Stepwise changes to a minibinder against a Dolichospermum RelE family toxin

Target, a type II toxin-antitoxin system RelE family toxin from Dolichospermum: MNEGKQYKLKIKKSARKELLKLQPKFFKQVMSKIITLLDNPQPQDYKSLKGCPDLYRVDQGEFRIIYTIQEEEIEIFRVGKRNDDEVYENL

Starting binder, 94 residues: SVEELLEKLTELVIKNPESISSENEELIKLVKELKKEGLDPNEFFFKIMDKVEEYYEAKGMEEKYDEVMKRLIRALMEAYEKVAEEEEEEEESQ

Computed backbone of the complex, before any changes:
């Protein structure tokens, strides 16, 4: 039960590099989705990644966000296009 | 001039960590100036986050940075959108 728990946000360097490449419109959309995870870490569109315990994914438009959920922390591991296998590399 | 704008924005955040928002007129002004300098939001966003993190880390107050980060992200993204909307409206009305 999440009773107003505040999650910290960490952005892994690999995810930061991908976010830096986005056009401003997509950057805003992806970051807005990331902020919603701090309020609701398991939205209806989230899914667990097979073979990678504690990694989850959500989508924003053409982009996929891979992240972890800890007691007090959401860490963004990767951001990439949904149909690009690179988003799963080096996890 | 970009670096000066980034320093002013950083100082604004550090001085007012509990009240920083997209309603802050100085924040809007600084974001507008950064956008006019051609700096994309993804770039200036991380530059500001790094400067604020360095400030709190140097003071041993990393937990304060964690508390401020969520508010800062929302304020910057909302401020940028307001500036972009104002520019489109001005172009259409001229």
């Amino acid at each position: 039960m999440n009773e107003g728990k505040q999650y910290k946000l960490k952005i892994k360097k690999s995810a930061r590099k991908e976010l830096l490449k986005l056009q401003p419109k997509f950057f805003k959309q992806v970051m807005s989705k990331i902020i919603t995870l701090l309020d609701n870490p398991q939205p209806q569109d989230y899914k667990s990644l097979k073979g990678c315990p504690d990694l989850y994914r959500v989508d924003q438009g053409e982009f996929r966000i891979i992240y972890t959920i800890q007691e007090e922390e959401i860490e963004i591991f990767r951001v990439g296009k949904r149909n690009d296998d690179e988003v799963y590399e080096n996890l | 001039s970009v670096e000066e704008l980034l320093e002013k924005l950083t100082e604004l955040v550090i001085k007012n960590p509990e009240s920083i928002s997209s309603e802050n007129e100085e924040l809007i002004k600084l974001v507008k100036e950064l956008k006019k300098e051609g700096l994309d939001p993804n770039e200036f966003f991380f530059k500001i986050m790094d400067k604020v993190e360095e400030y709190y880390e140097a003071k041993g107050m990393e937990e304060k940075y964690d508390e401020v980060m969520k508010r800062l992200i929302r304020a910057l993204m909302e401020a940028y959108e307001k500036v972009a909307e104002e520019e489109e409206e001005e172009e259409e009305s001229q």

The site is a largely helical face of the target, with nonpolar L19, L20, P24, F27, M31, I35 and L38, charged R16, K28 and D39, and a strand carrying K8, L9 and I11. The starting binder meets it mainly with helix 3, including N42, F45, F46 and D50, and helix 4, including K70, I73, R74 and M77. All structures and binding effects here are computed estimates that only experiment could confirm. Each variant is made from, and compared with, the best design so far, called the incumbent.

Variant 1. Change: E63R. Predicted effect on the binder's hold on the target: looser. E63, on helix 4, has no lasting contact with the target, and with arginine there the complex cannot be modelled reliably. The change reverses a charge but removes no identifiable interaction, so the contacts leave the loss unexplained. The starting design remains the incumbent.

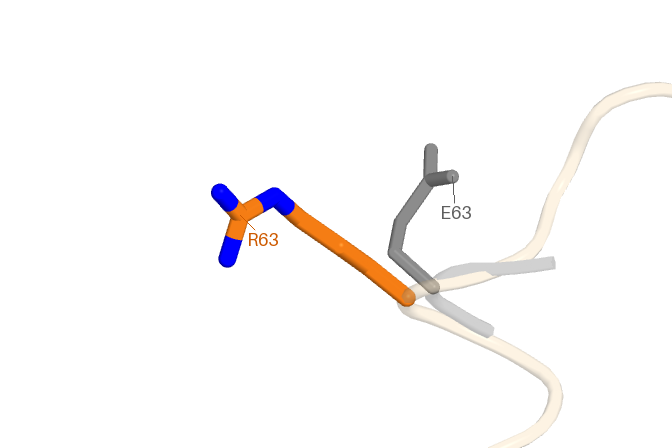
E63R, with the variant laid onto the earlier design's pose: the old side chain is gray and the new one orange, and target residues, blue in these close-ups, are too distant to be drawn here. These views use one predicted model apiece and draw its polar contacts as dashes; only those that persist from model to model count as bonds in the text.

Variant 2. E43M/R74V renders the binder much less potent in predicted binding. In the incumbent, E43 on helix 3 only grazes target L20, while R74 on helix 4 lies against target I35 and forms a salt bridge with D39. The variant has no dependable pose. Valine cannot supply that salt bridge and suits helices less well, which may contribute, but the two changes cannot be separated. Both are dropped.

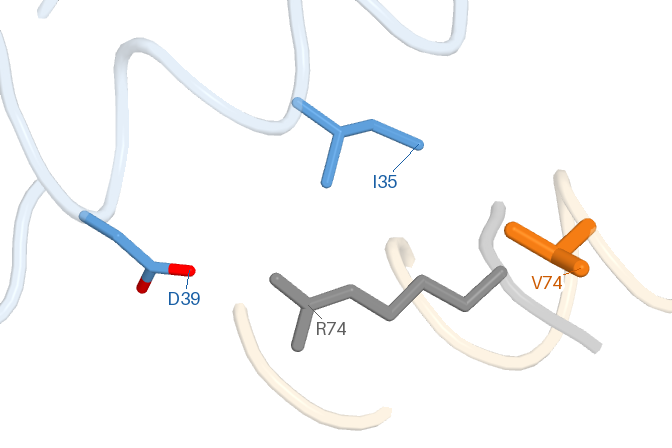
R74V, with target I35 and D39.

Variant 3. Effect of K47E on modelled target engagement: reduced relative to the incumbent. K47 sits on helix 3 without consistently reaching the target, and the glutamate version yields no trustworthy placement of the binder. Swapping a positive charge for a negative one could disturb the binder's own surface electrostatics, but no contact accounts for the result. K47 stays.

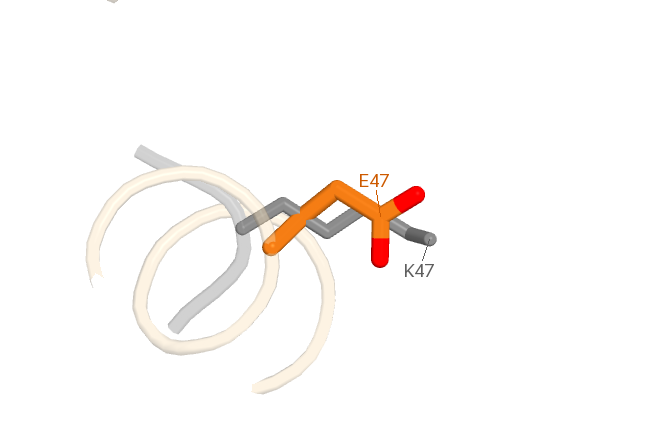
K47E, with no target residue near enough to be drawn.

Variant 4. E43F/I73W, computed against the incumbent, comes out strongly negative for binding. E43 again gives up only a glancing touch on target L20, whereas I73, on helix 4, rests against target M31 and I35. No reliable pose emerges. A large, rigid indole may not fit where isoleucine does, although the phenylalanine at 43 could also be responsible. Neither change is kept.

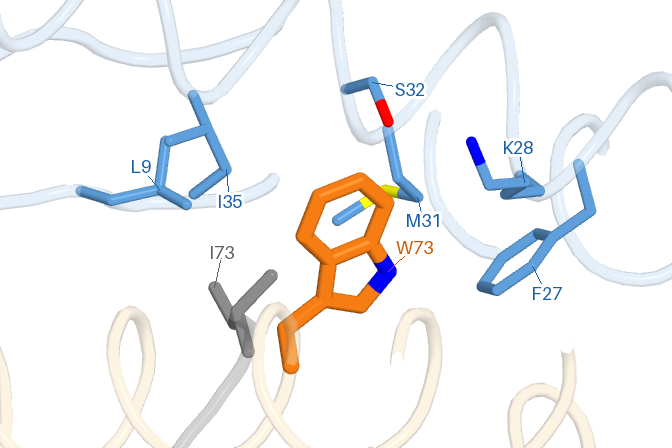
I73W, with the variant laid onto the earlier design's pose, among target L9, F27, K28, M31, S32 and I35.

Variant 5. The binder is altered by D66T, and its predicted grip on the target tightens. On helix 4, D66 lies against target K8, while T66 meets target L38 instead. Nearby contacts shift too: binder K70 moves from L38 to I35, binder M69 leaves L9, and binder D40 leaves P24. Threonine is uncharged and carries a methyl group, so it plausibly suits a leucine neighbour better, though the wider rearrangement may share in the gain. The D66T design becomes the incumbent.

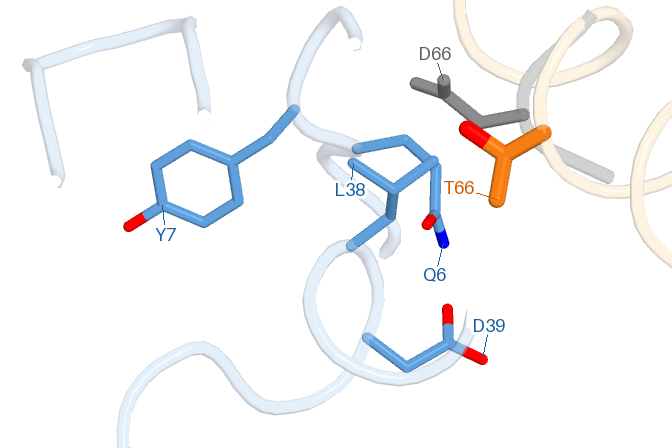
D66T, with the old binder laid onto the new pose, beside target Q6, Y7, L38 and D39.

Variant 6. Change: M49L. Predicted effect on the binder's hold: looser. M49, on helix 3, lightly brushes target L9, I11, R16 and M31, and leucine keeps no regular contact with any of them. Both side chains are nonpolar, so shape is the likely difference: methionine's long, flexible chain can probably reach where the shorter, branched leucine cannot. M49 is retained.

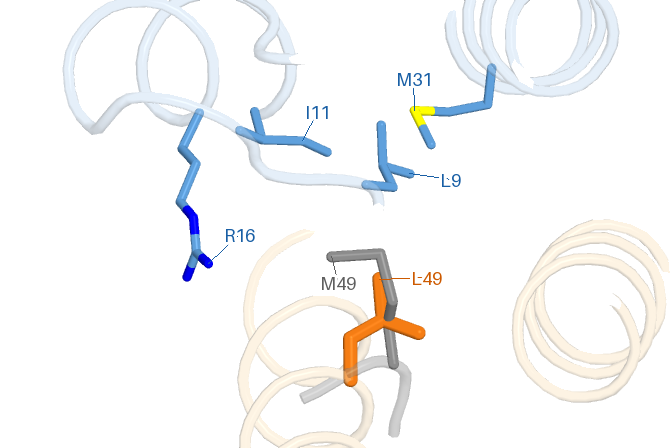
M49L, with target L9, I11, R16 and M31.

Variant 7. N42Y renders the binder less potent in modelled binding. N42, on helix 3, hydrogen-bonds to the backbone of target L19 and L22 and lies against L20 and F27. Tyrosine touches L20, P24 and F27 but loses the hydrogen bonds. Elsewhere, binder E53 gains a salt bridge with target K10, and binder Y65 a hydrogen bond to the backbone of target L9. These gains apparently do not make up for a small amide matched to exposed backbone, and N42 stays.

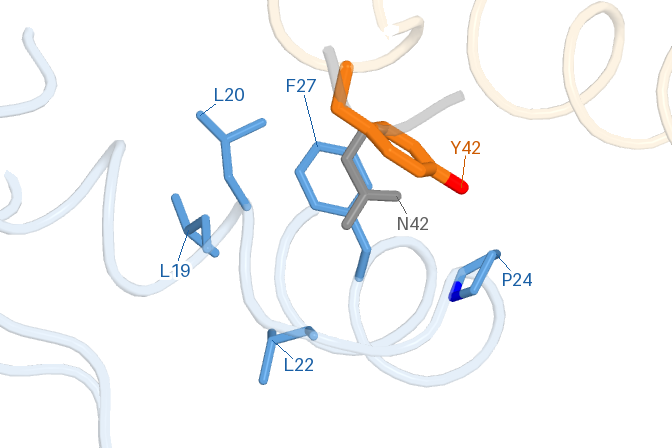
N42Y, with target L19, L20, L22, P24 and F27.

Variant 8. Effect of E78Y on predicted engagement: sharply reduced relative to the incumbent. E78, on helix 4, forms a salt bridge with target K28, and the uncharged tyrosine finds no lasting partner. Binder E53 again picks up target K10, and binder Y65 the backbone of L9, without rescuing the result. The likeliest reading is that K28 is best met by a negative charge. The change is discarded.

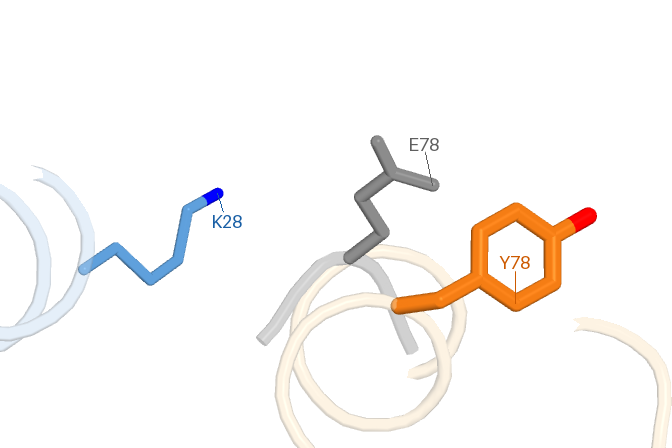
E78Y, with target K28.

Variant 9. P41G/E62D, computed against the incumbent, is negative for binding. P41 on helix 3 rests against target P24, and E62 on helix 4 forms a salt bridge with target K8. Neither replacement keeps its contact, though binder M61 now meets K8. Glycine removes the proline ring and frees the backbone, while aspartate keeps the charge with less reach. Either could account for the loss, and both are dropped.

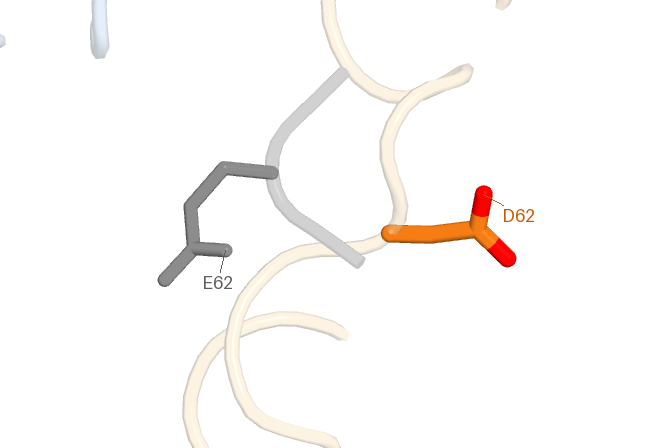
E62D, with the old binder laid onto the new pose and no target residue close enough to be drawn.

Variant 10. The binder is altered by F46L, and its modelled grip tightens. F46, on helix 3, spreads across target I11, R16, L19, L20 and F27, whereas leucine touches only L20 and F27. The narrower contact does not itself explain the gain. One possibility is that a smaller side chain, still nonpolar, lets the helix settle more comfortably against the target. The F46L/D66T design is the new incumbent.

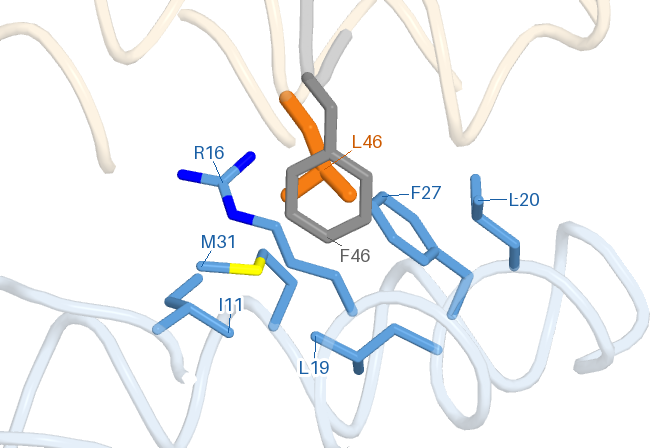
F46L, with target I11, R16, L19, L20, F27 and M31.

Variant 11. Change: L46Q. Predicted effect on the binder's hold: much looser. Leucine's contact with target L20 and F27 gives way to a complex that cannot be placed with any confidence. Glutamine is similar in size but ends in a polar amide, which is probably costly to bury against these hydrophobic residues. L46 is kept.

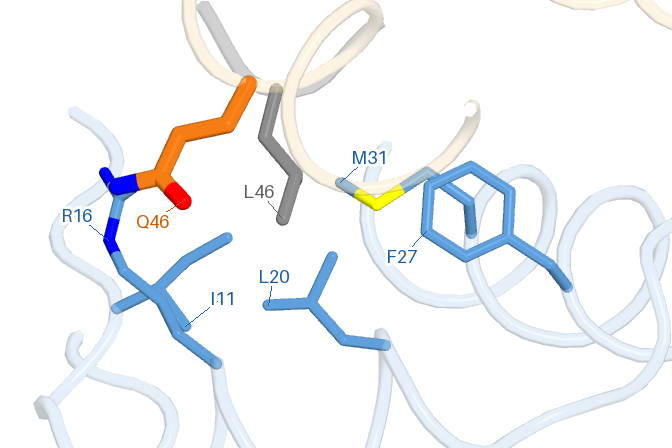
L46Q, with the variant laid onto the earlier design's pose, near target I11, R16, L20, F27 and M31.

Variant 12. N42I/L46W renders the binder far less potent in predicted binding. I42 still lies against target L20 and F27 but cannot make asparagine's hydrogen bonds to the L19 and L22 backbone. W46 extends beyond leucine's partners to target I11, R16 and M31. Meanwhile binder F45 loses M31, binder T66 loses a hydrogen bond to Q6, and binder M69 regains L9. Missing hydrogen bonds and crowding by the indole are both plausible causes, and the pair cannot distinguish them. The incumbent stands.

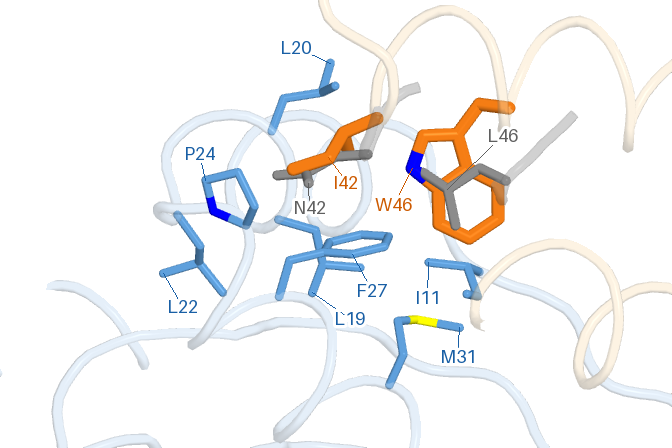
N42I/L46W, with target I11, L19, L20, L22, P24, F27 and M31.

Variant 13. Effect of T66S on modelled engagement: greatly reduced relative to the incumbent. T66 hydrogen-bonds to target Q6 and leans on L38, while serine only skims Q6, Y7 and L38. Along helix 4, binder I73 loses target F27 and K28, and binder M77 loses F27. New contacts from binder Y65 to target K8 and L9, and a salt bridge from binder E81 to K28, do not compensate. Serine keeps the hydroxyl but lacks the methyl, suggesting that this small nonpolar group helps seat the helix. T66 stays.

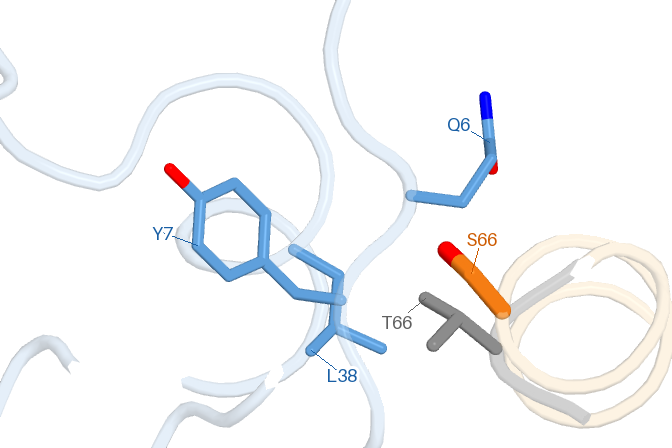
T66S, with the old binder laid onto the new pose, beside target Q6, Y7 and L38.

Variant 14. E81N, computed against the incumbent, is negative for binding. E81, on helix 4, touches target K28 in the starting design but has no persistent target contact in the incumbent, and neither does asparagine. The contacts therefore offer no explanation. Weaker long-range attraction to nearby target lysines, or asparagine's lower helix propensity, might be involved. E81 is retained.

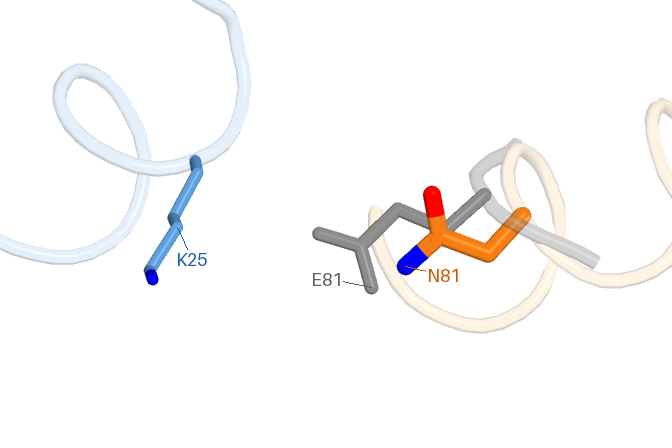
E81N, with target K25.

Variant 15. The binder is altered by D50N, and its predicted grip loosens greatly. D50, on helix 3, forms a salt bridge with target R16, and with asparagine no credible pose is found. The two side chains have almost the same shape, so the result points to the negative charge as the property that matters opposite this arginine. D50 stays.

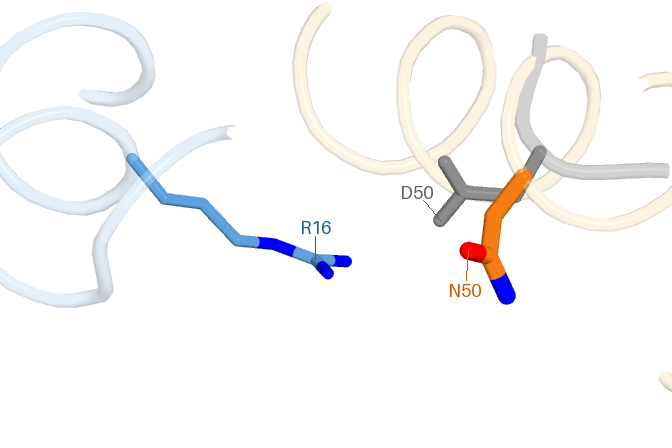
D50N, with target R16.

Variant 16. Change: N42Y, now on the F46L/D66T incumbent. Predicted effect on the binder's hold: much looser. N42 still bonds to the backbone of target L19 and L22 and touches L20 and F27, but this time the tyrosine version has no reliable pose at all. A loss on both backgrounds strengthens the inference that this spot calls for a compact hydrogen-bonding side chain. The change is dropped.

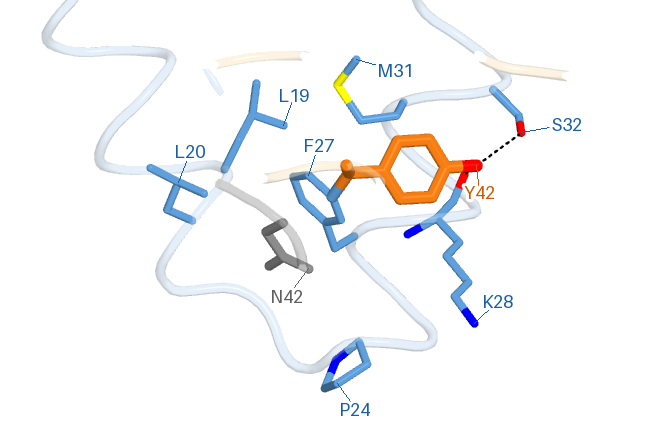
N42Y, with target L19, L20, P24, F27, K28, M31 and S32.

Variant 17. E53Q/E63R renders the binder more potent in predicted binding. E53, on helix 3, only grazes target K8 and L9, whereas Q53 hydrogen-bonds to the L9 backbone. Its amide can donate a hydrogen bond, which a charged carboxylate cannot. On helix 4, a faint touch between E63 and target Q6 becomes a firmer contact with R63, and binder E57 also gains target K8. E63R alone is unfavorable on the starting design, but the background now differs, so neither change can be given the credit. Both are carried forward.

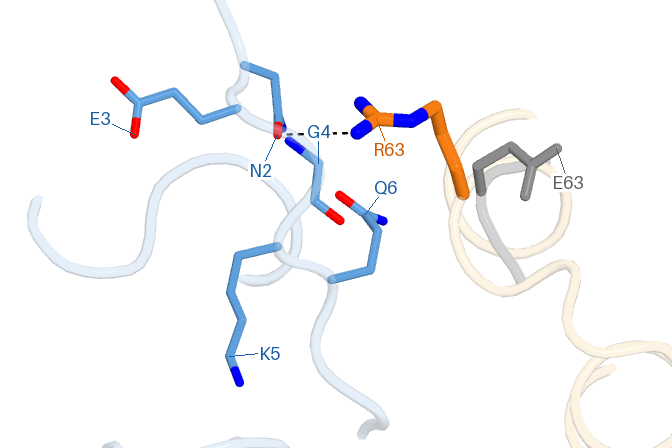
E63R, with target N2, E3, G4, K5 and Q6.

The best design overall is F46L/E53Q/E63R/D66T. It is predicted to bind far better than the start, and its interface is modelled with confidence.

Final binder: SVEELLEKLTELVIKNPESISSENEELIKLVKELKKEGLDPNEFFLKIMDKVQEYYEAKGMERKYTEVMKRLIRALMEAYEKVAEEEEEEEESQ

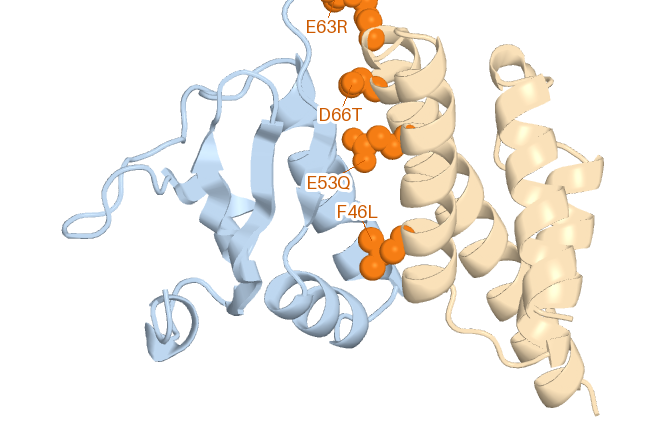
The whole final complex, with the target pale blue, the binder pale orange and the side chains that differ from the start as orange spheres.

For this target, the predictions favor a nonpolar centre with well-matched polar groups around it. In the final model, binder P41, F45, L46, M49, M69, I73 and M77 cover target L9, I11, L20, P24, F27, M31 and I35. Fit appears to count for more than bulk: leucine does better than phenylalanine or glutamine at binder position 46, and methionine better than leucine at 49. At 66, threonine outperforms aspartate and serine, although the final model shows no steady contact for it.

Around that centre, the predictions favor acids at binder positions 50 and 78, opposite target R16 and K28, and asparagine at 42 for the backbone of L19 and L22. Binder K70 pairs with target D39, though that position is never varied. Q53 at the L9 backbone and R63 beside Q6 are supported only as a pair.

The predictions argue against neutralizing those acids, putting an aromatic ring at 42 or a polar group at 46, and removing the methyl at 66. Tryptophan at 46 or 73 is suspect, though each is tried only alongside another change. Residues without an evident contact are not automatically free to vary, since K47E and E81N both weaken predicted binding.